Student: What is the target, and where does the binder sit on it?

Tutor: It is 5-oxoprolinase subunit PxpB, possibly a single domain of it. The site is mostly loops, with some strand, and offers both aromatic and charged side chains.

Student: The target sequence is: MRVEIAGESALILYFGEQATPAVSARVQQVAQALRERLGETLVDLVPSYASLLVIYDPLKTDHFAVRAAIHGLPAAGETVASGEGRLVTLPVYYAEEAGPDLAALAQRAELSIDEVVRLHQQTEYRVYAIGFAPGFAYLGEVDPRIAAPRLATPRQRVPRGAVAIADRQTAVYPAVSPGGWNLIGLCPQRMFDPDAQPSMPVAVGDRVRFEAIDRERFLALGGELGEVV

The starting 90-residue minibinder is: MKVLSFEEFEKKYSEAIRKEFSKMQNGEELFKKFMEAVKKAYERNKEFIEKNGGELSKPEFQYMIIKEMERNGLDPMDGNLVLTMVLFNQ

Modelled complex:
Amino acid sequence: MRVEIAGESALILYFGEQATPAVSARVQQVAQALRERLGETLVDLVPSYASLLVIYDPLKTDHFAVRAAIHGLPAAGETVASGEGRLVTLPVYYAEEAGPDLAALAQRAELSIDEVVRLHQQTEYRVYAIGFAPGFAYLGEVDPRIAAPRLATPRQRVPRGAVAIADRQTAVYPAVSPGGWNLIGLCPQRMFDPDAQPSMPVAVGDRVRFEAIDRERFLALGGELGEVV
Amino acid sequence: MKVLSFEEFEKKYSEAIRKEFSKMQNGEELFKKFMEAVKKAYERNKEFIEKNGGELSKPEFQYMIIKEMERNGLDPMDGNLVLTMVLFNQ
């Protein structure tokens, strides 16, 4: 774990070059411990891929004190306590009408559509980053057999709730936007709801599984079908 | 948060942003489009940032960049991932 000064009143912790379940668990473990140790001197913690931004109140503390608190934490790699996160299940309607790239991805992988759906569901993903903008949660890693590069030409309008694959990553599009990930289904659950507490169904370090639902269940949960452009 | 000028942002982060995009197919083209979108976001929001004393909340900063990416046809899933990796992971 490496500690660097990150400008005005912040330190950044680096936990490794790649996100792994162990790195994600360690980020969460350190974040929780720092919340407890720093108390009201802490302004914010911003966890990400394999780092943690620690923002502190320079009127109440300084980088030497914060660095000392960080060094006083339990040694890395001895346990994955509290780093397991909770298990979140996200419902997905996997069908060509909901995932226009599903058939092409299956063909590329030399698998049936049912096999792609099974492989996507059977992996227990880790939320290794919550994005810069609300609702963007990045999950990894998908089974290598269903990994796929981004589309050469992004779609103009991807629907809210689109479940997608790019390389070894999967995610749910939180809003209508352009998009170049391979679309394989629709999740009727909102990834960001500003009126909810919590506003997102997942947090960094959570374990996530996808669970197939049929069309009737999808619509009953408030899912909407429309044309992808 | 204190908002860097676009020139300060570019100087500080452009190399790391380019490196993240290089992991993607057509990464150099995506990088150039992304940086252009960030510049446009700064231009569009210049008056608002100045009225707020050079500061934006995290949601406001996120929104201005994400909206500009959308206006320029850039996938916000990719741009947001890159910004997350660069600004909060280095």

How do they meet?

Tutor: The binder's fourth helix lies against target Phe132, Phe136 and Tyr138. Binder Asp75 hydrogen-bonds to target Tyr173, and binder Asp78 forms a salt bridge with target Arg150. Every structure here, and every gain, loss or tie, is computed rather than measured.

Student: What does L83V do?

Tutor: It is predicted to bind more weakly, so the start remains the baseline. Neither leucine nor valine at this fourth-helix position keeps a steady target contact. Valine's poorer fit in helices might be responsible.

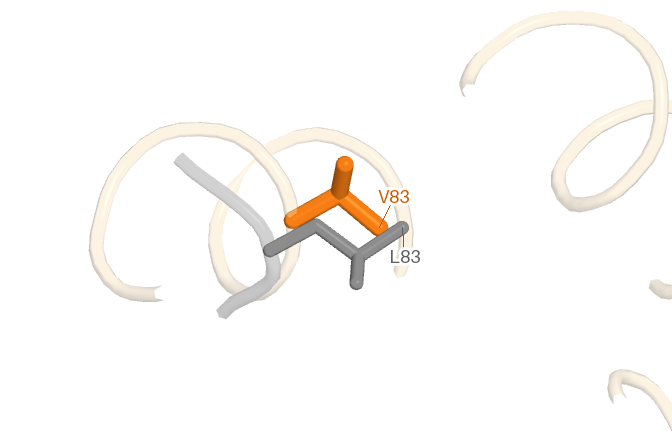
L83V, with the old binder overlaid on the new pose and no target residue near enough to draw; close-ups show old side chains gray, new ones orange and target residues blue. Throughout, dashed lines are the polar contacts of just the one model drawn; only those that persist from model to model count as bonds in the text.

Student: And Q90R, at the binder's tail?

Tutor: Predicted binding is about the same, and the swap is left out. Glutamine has no lasting contact, while arginine hydrogen-bonds to target Tyr14 through its backbone, apparently adding little.

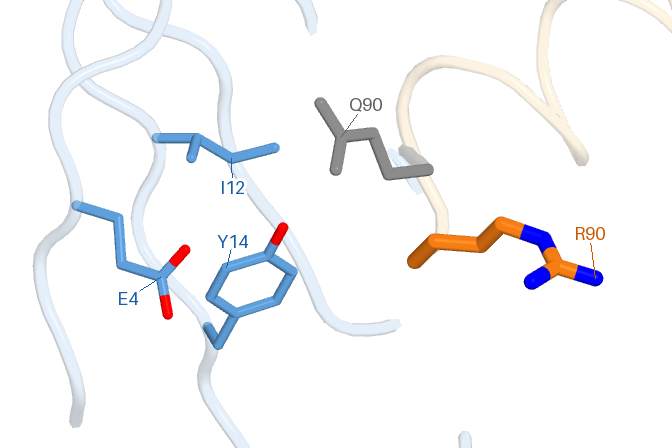
Q90R near target Glu4, Ile12 and Tyr14.

Student: What about Q62M/M77F/L83W?

Tutor: This design is predicted to bind far more weakly and is dropped. It has no reliable placement on the target. In the baseline, binder Gln62 hydrogen-bonds to the target's Phe132 backbone, and binder Met77 nestles among target Phe136, Tyr138, Ala171, Tyr173 and Trp181. A rigid ring may not fit there, but no swap can be blamed individually.

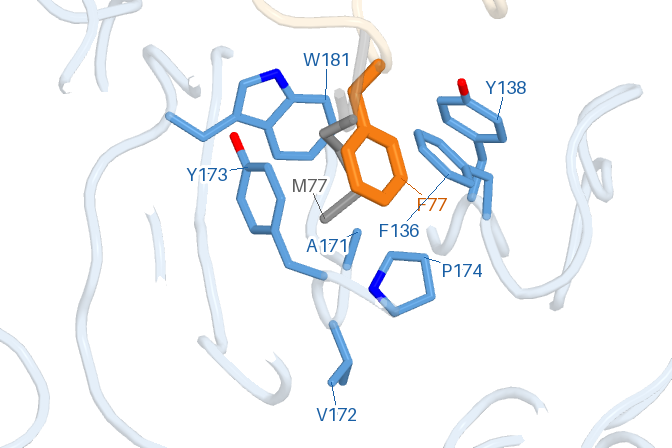
M77F among target Phe136, Tyr138, Ala171, Tyr173 and Trp181.

Student: How does N80W fare?

Tutor: Weaker binding is predicted, so the baseline stands. Asparagine, in the fourth helix, hydrogen-bonds to target Tyr138 and the Phe132 backbone. Tryptophan rests against target Phe132, Ala133 and Phe136 but loses those bonds, and may be too bulky here.

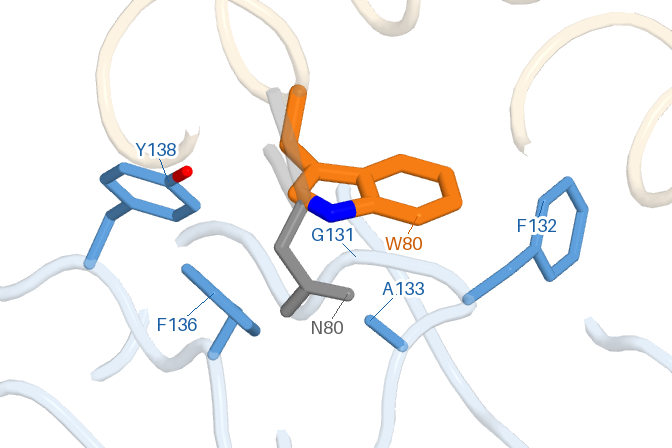
N80W beside target Phe132, Ala133, Phe136 and Tyr138.

Student: What happens with Q25S?

Tutor: It is predicted to bind more tightly and becomes the baseline. Glutamine in this binder loop only grazes target Pro149. Serine settles against it, hydrogen-bonds to the target's Arg150 backbone, and bonds to target Asp167 through both backbone and side chain. The shorter residue probably lets the loop come closer.

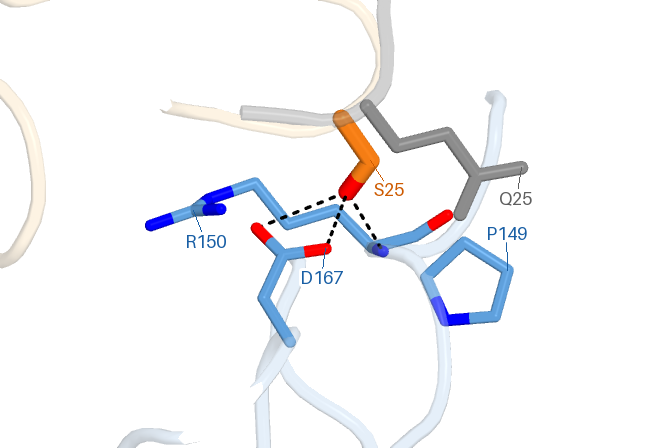
Q25S with target Pro149, Arg150 and Asp167, the old binder overlaid on the new pose.

Student: And K58F/E70I/F88L?

Tutor: The prediction is essentially unchanged, and none is kept. In the third helix, position 58 lacks steady contact either way, and Ile70 meets target Pro178 as glutamate does. Binder Phe88 brushes target Glu17, whereas leucine touches target Ile12 and makes a backbone hydrogen bond to target Ser51.

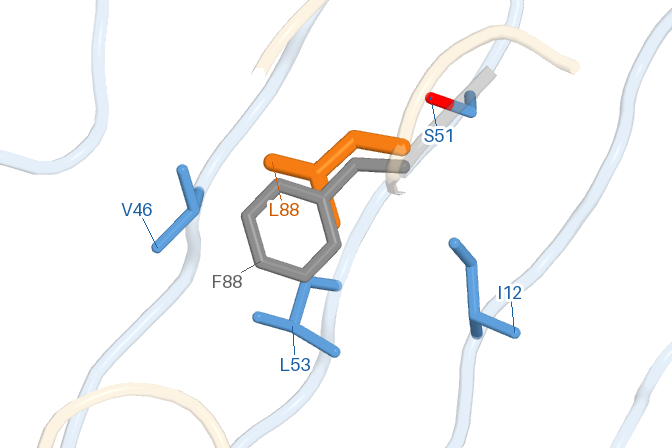
F88L near target Ile12, Val46, Ser51 and Leu53, with the old binder superimposed.

Student: What comes of E47D/D78I/N80L?

Tutor: Much weaker binding is predicted, and the design is discarded. No dependable pose emerges. Binder Glu47 has no steady contact to lose, but isoleucine cannot reproduce Asp78's salt bridge to target Arg150 or its hydrogen bond to target Trp181. Nor can leucine supply Asn80's bond to target Tyr138. Losing the charge is a plausible cause, though it is not isolated.

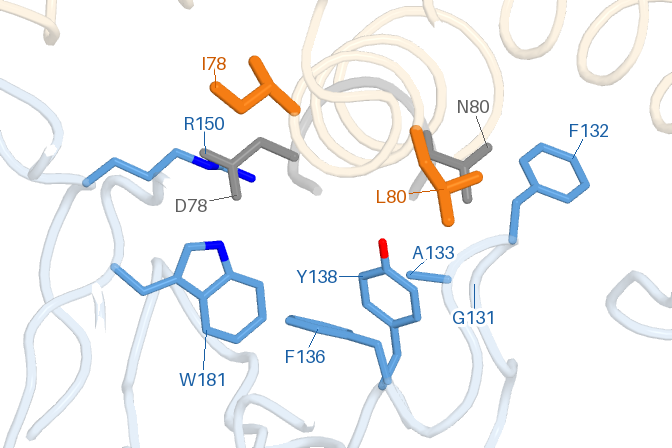
N80L and D78I with target Phe136, Tyr138, Arg150 and Trp181.

Student: What about Q62I alone?

Tutor: It is predicted to bind about as tightly, so glutamine stays. Both side chains lean on target Phe132 from the third helix, suggesting that this contact does not need a polar tip.

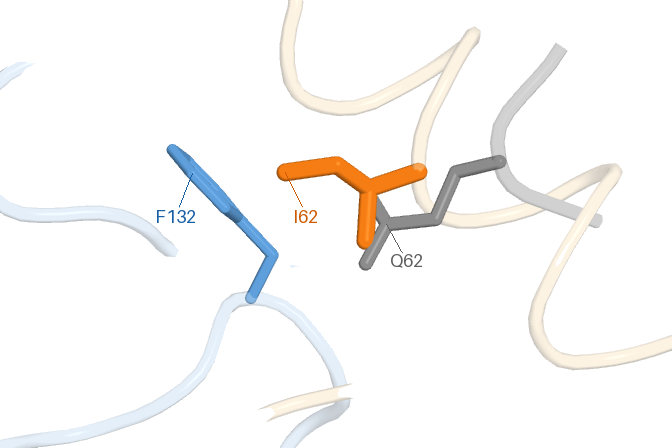
Q62I next to target Phe132.

Student: And L81I?

Tutor: Predicted binding holds level, and leucine is retained. Binder Leu81 touches target Tyr138 and hydrogen-bonds to it through the backbone. Isoleucine loses the bond but adds contact with target Trp181, perhaps an even trade.

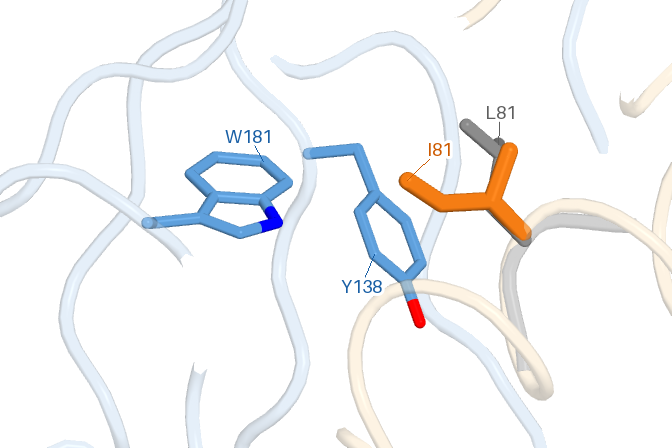
L81I by target Tyr138 and Trp181, with the old binder superimposed.

Student: How about M24Y/M85L/F88L?

Tutor: The design is predicted to bind far more weakly and is set aside. Binder Tyr24 lies against target Arg150 as methionine does, Leu85 skims target Pro47 where methionine has no steady partner, and Leu88 reaches target Phe132. However, the binder repositions, and its Ser25 loses hold of target Asp167. That may be the cost, though the swap responsible is unclear.

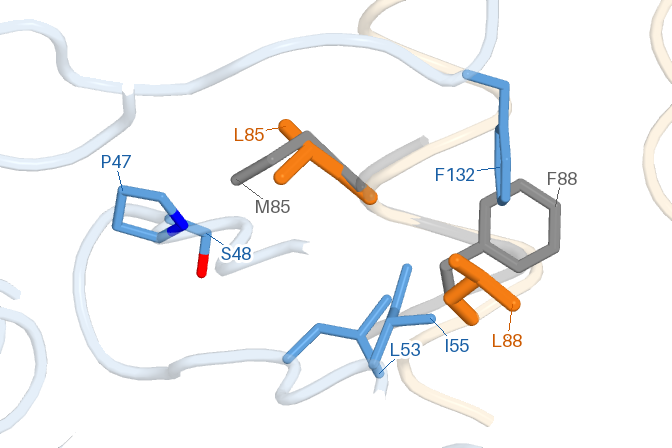
F88L and M85L near target Pro47, Ser48, Leu53, Ile55 and Phe132, with the old binder superimposed.

Student: What does E70I/N80V/F88L give?

Tutor: Tighter binding is predicted, and all three enter the baseline. Binder Ile70 touches target Ser177 as well as Pro178. Val80 trades asparagine's hydrogen bond to target Tyr138 for nonpolar contact with it, and Leu88 moves to target Phe132. Binder Gln62 also gains hydrogen bonds to the target backbone at Phe132 and Ala133. Compact valine plausibly suits this aromatic surface, but no design tests it alone.

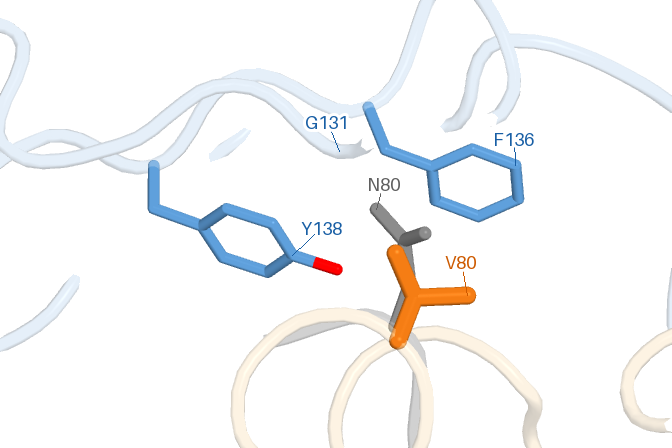
N80V against target Gly131, Phe136 and Tyr138, with the old binder superimposed.

Student: What about L81M?

Tutor: It is predicted to bind more weakly, so leucine stays. Methionine preserves the interactions with target Tyr138 and extends to target Gln169, but binder Ile66, Ile70 and Asp75 lose contacts with target Phe136, Ser177 and Pro178, respectively. The longer chain may unsettle the neighboring fit.

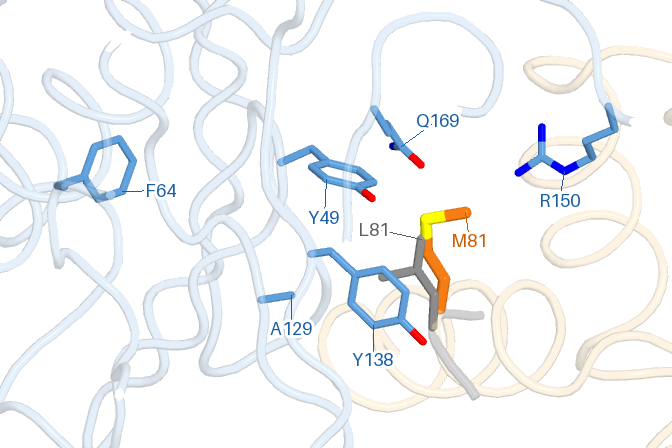
L81M near target Ala129, Tyr138, Arg150 and Gln169.

Student: And P59L, in the third helix?

Tutor: This swap is predicted to bind more tightly and joins the baseline. Proline and leucine both touch target Phe132, but the binder resettles, bringing its Tyr63 and Ile66 onto that ring and its Met77 back to target Ala171. Binder Lys58 leaves the ring, and Gln62 loses its hydrogen bonds. Fuller nonpolar coverage of Phe132 seems to outweigh those losses.

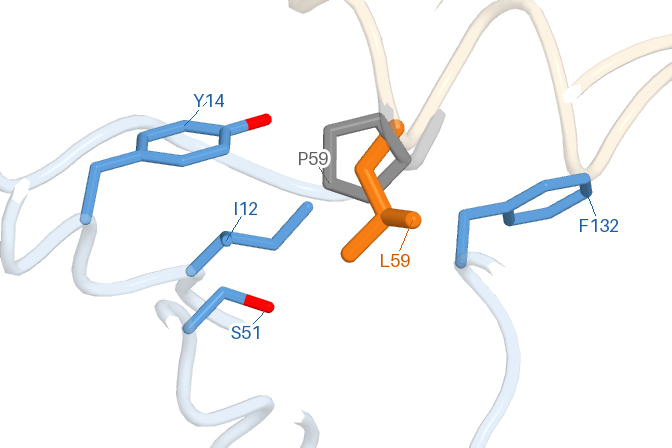
P59L with target Ile12, Tyr14, Ser51 and Phe132, the old binder overlaid on the new pose.

Student: How does P76E turn out?

Tutor: The prediction is for weaker binding, and proline remains. At the start of the fourth helix, it fits against target Phe136, Ser177 and Pro178. Glutamate hydrogen-bonds to Ser177 and, backbone to backbone, to Pro178, but binder Asp75 loses its packing against target Tyr173. Proline's rigidity may help position that neighbor.

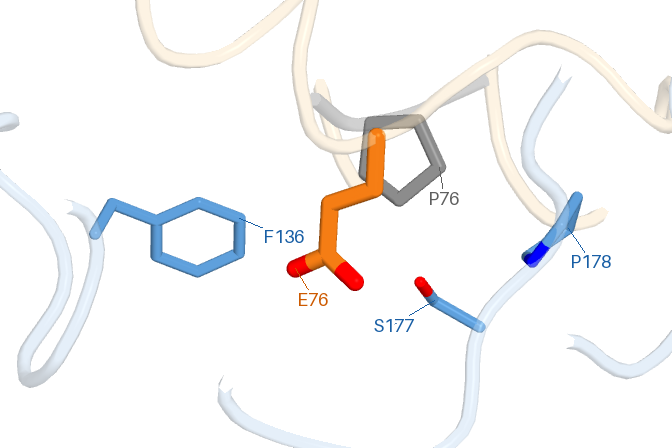
P76E beside target Phe136, Ser177 and Pro178.

Student: And I66N?

Tutor: It is predicted to bind more weakly and is not kept. Isoleucine covers target Phe132, while asparagine merely brushes target Ala133 and Phe136. Binder Leu59, Tyr63 and Val80 also leave Phe132, suggesting that a polar residue here disrupts the whole nonpolar cluster.

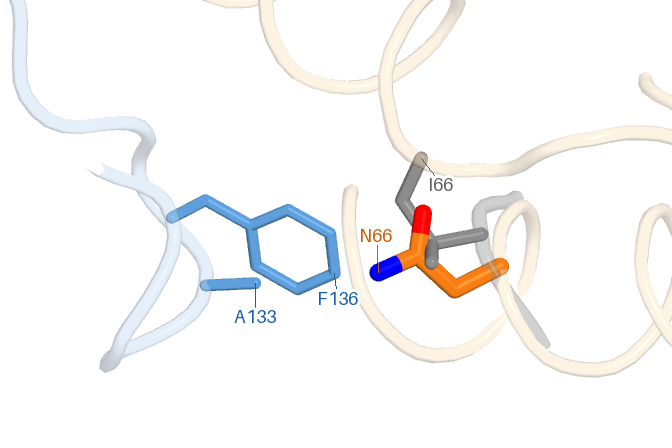
I66N near target Ala133 and Phe136.

Student: Which design is best overall?

Tutor: The one carrying Q25S/P59L/E70I/N80V/F88L, which is predicted to bind far more tightly than the start, with a confidently modelled interface. Its sequence is: MKVLSFEEFEKKYSEAIRKEFSKMSNGEELFKKFMEAVKKAYERNKEFIEKNGGELSKLEFQYMIIKEMIRNGLDPMDGVLVLTMVLLNQ

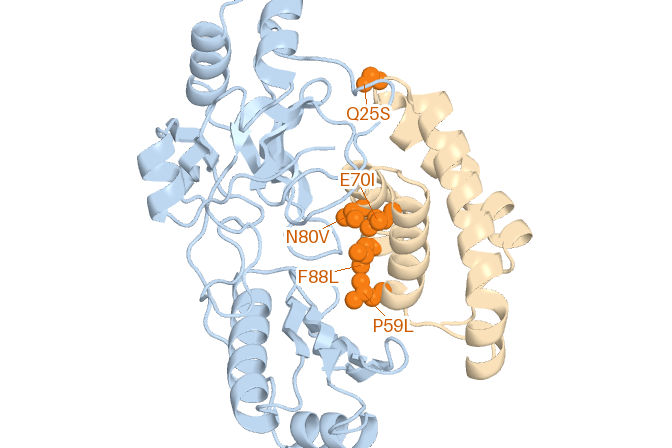
The final complex, with the target pale blue, the binder pale orange and side chains that differ from the start as orange spheres.

Student: So what does this target want from a binder?

Tutor: The predictions favor nonpolar cover for target Phe132, supplied by binder Leu59, Tyr63, Ile66, Val80 and Leu83, with glutamine or isoleucine at 62. They also favor a small polar residue, Ser25, bonding to target Asp167 and the Arg150 backbone.

The modelled core keeps rigid Pro76 against target Phe136 and Pro178, flexible Met77 among the aromatics, and leucine at 81, where isoleucine is tolerated. Binder Asp75 bonds to target Tyr173, and Asp78 to target Arg150 and Trp181, although Asp75, Met77 and Asp78 are never varied alone.

Swaps to avoid, by these predictions, are asparagine at 66, glutamate at 76, tryptophan at 80, methionine at 81 and valine at 83. A new hydrogen bond is best judged by what happens to the packing around it.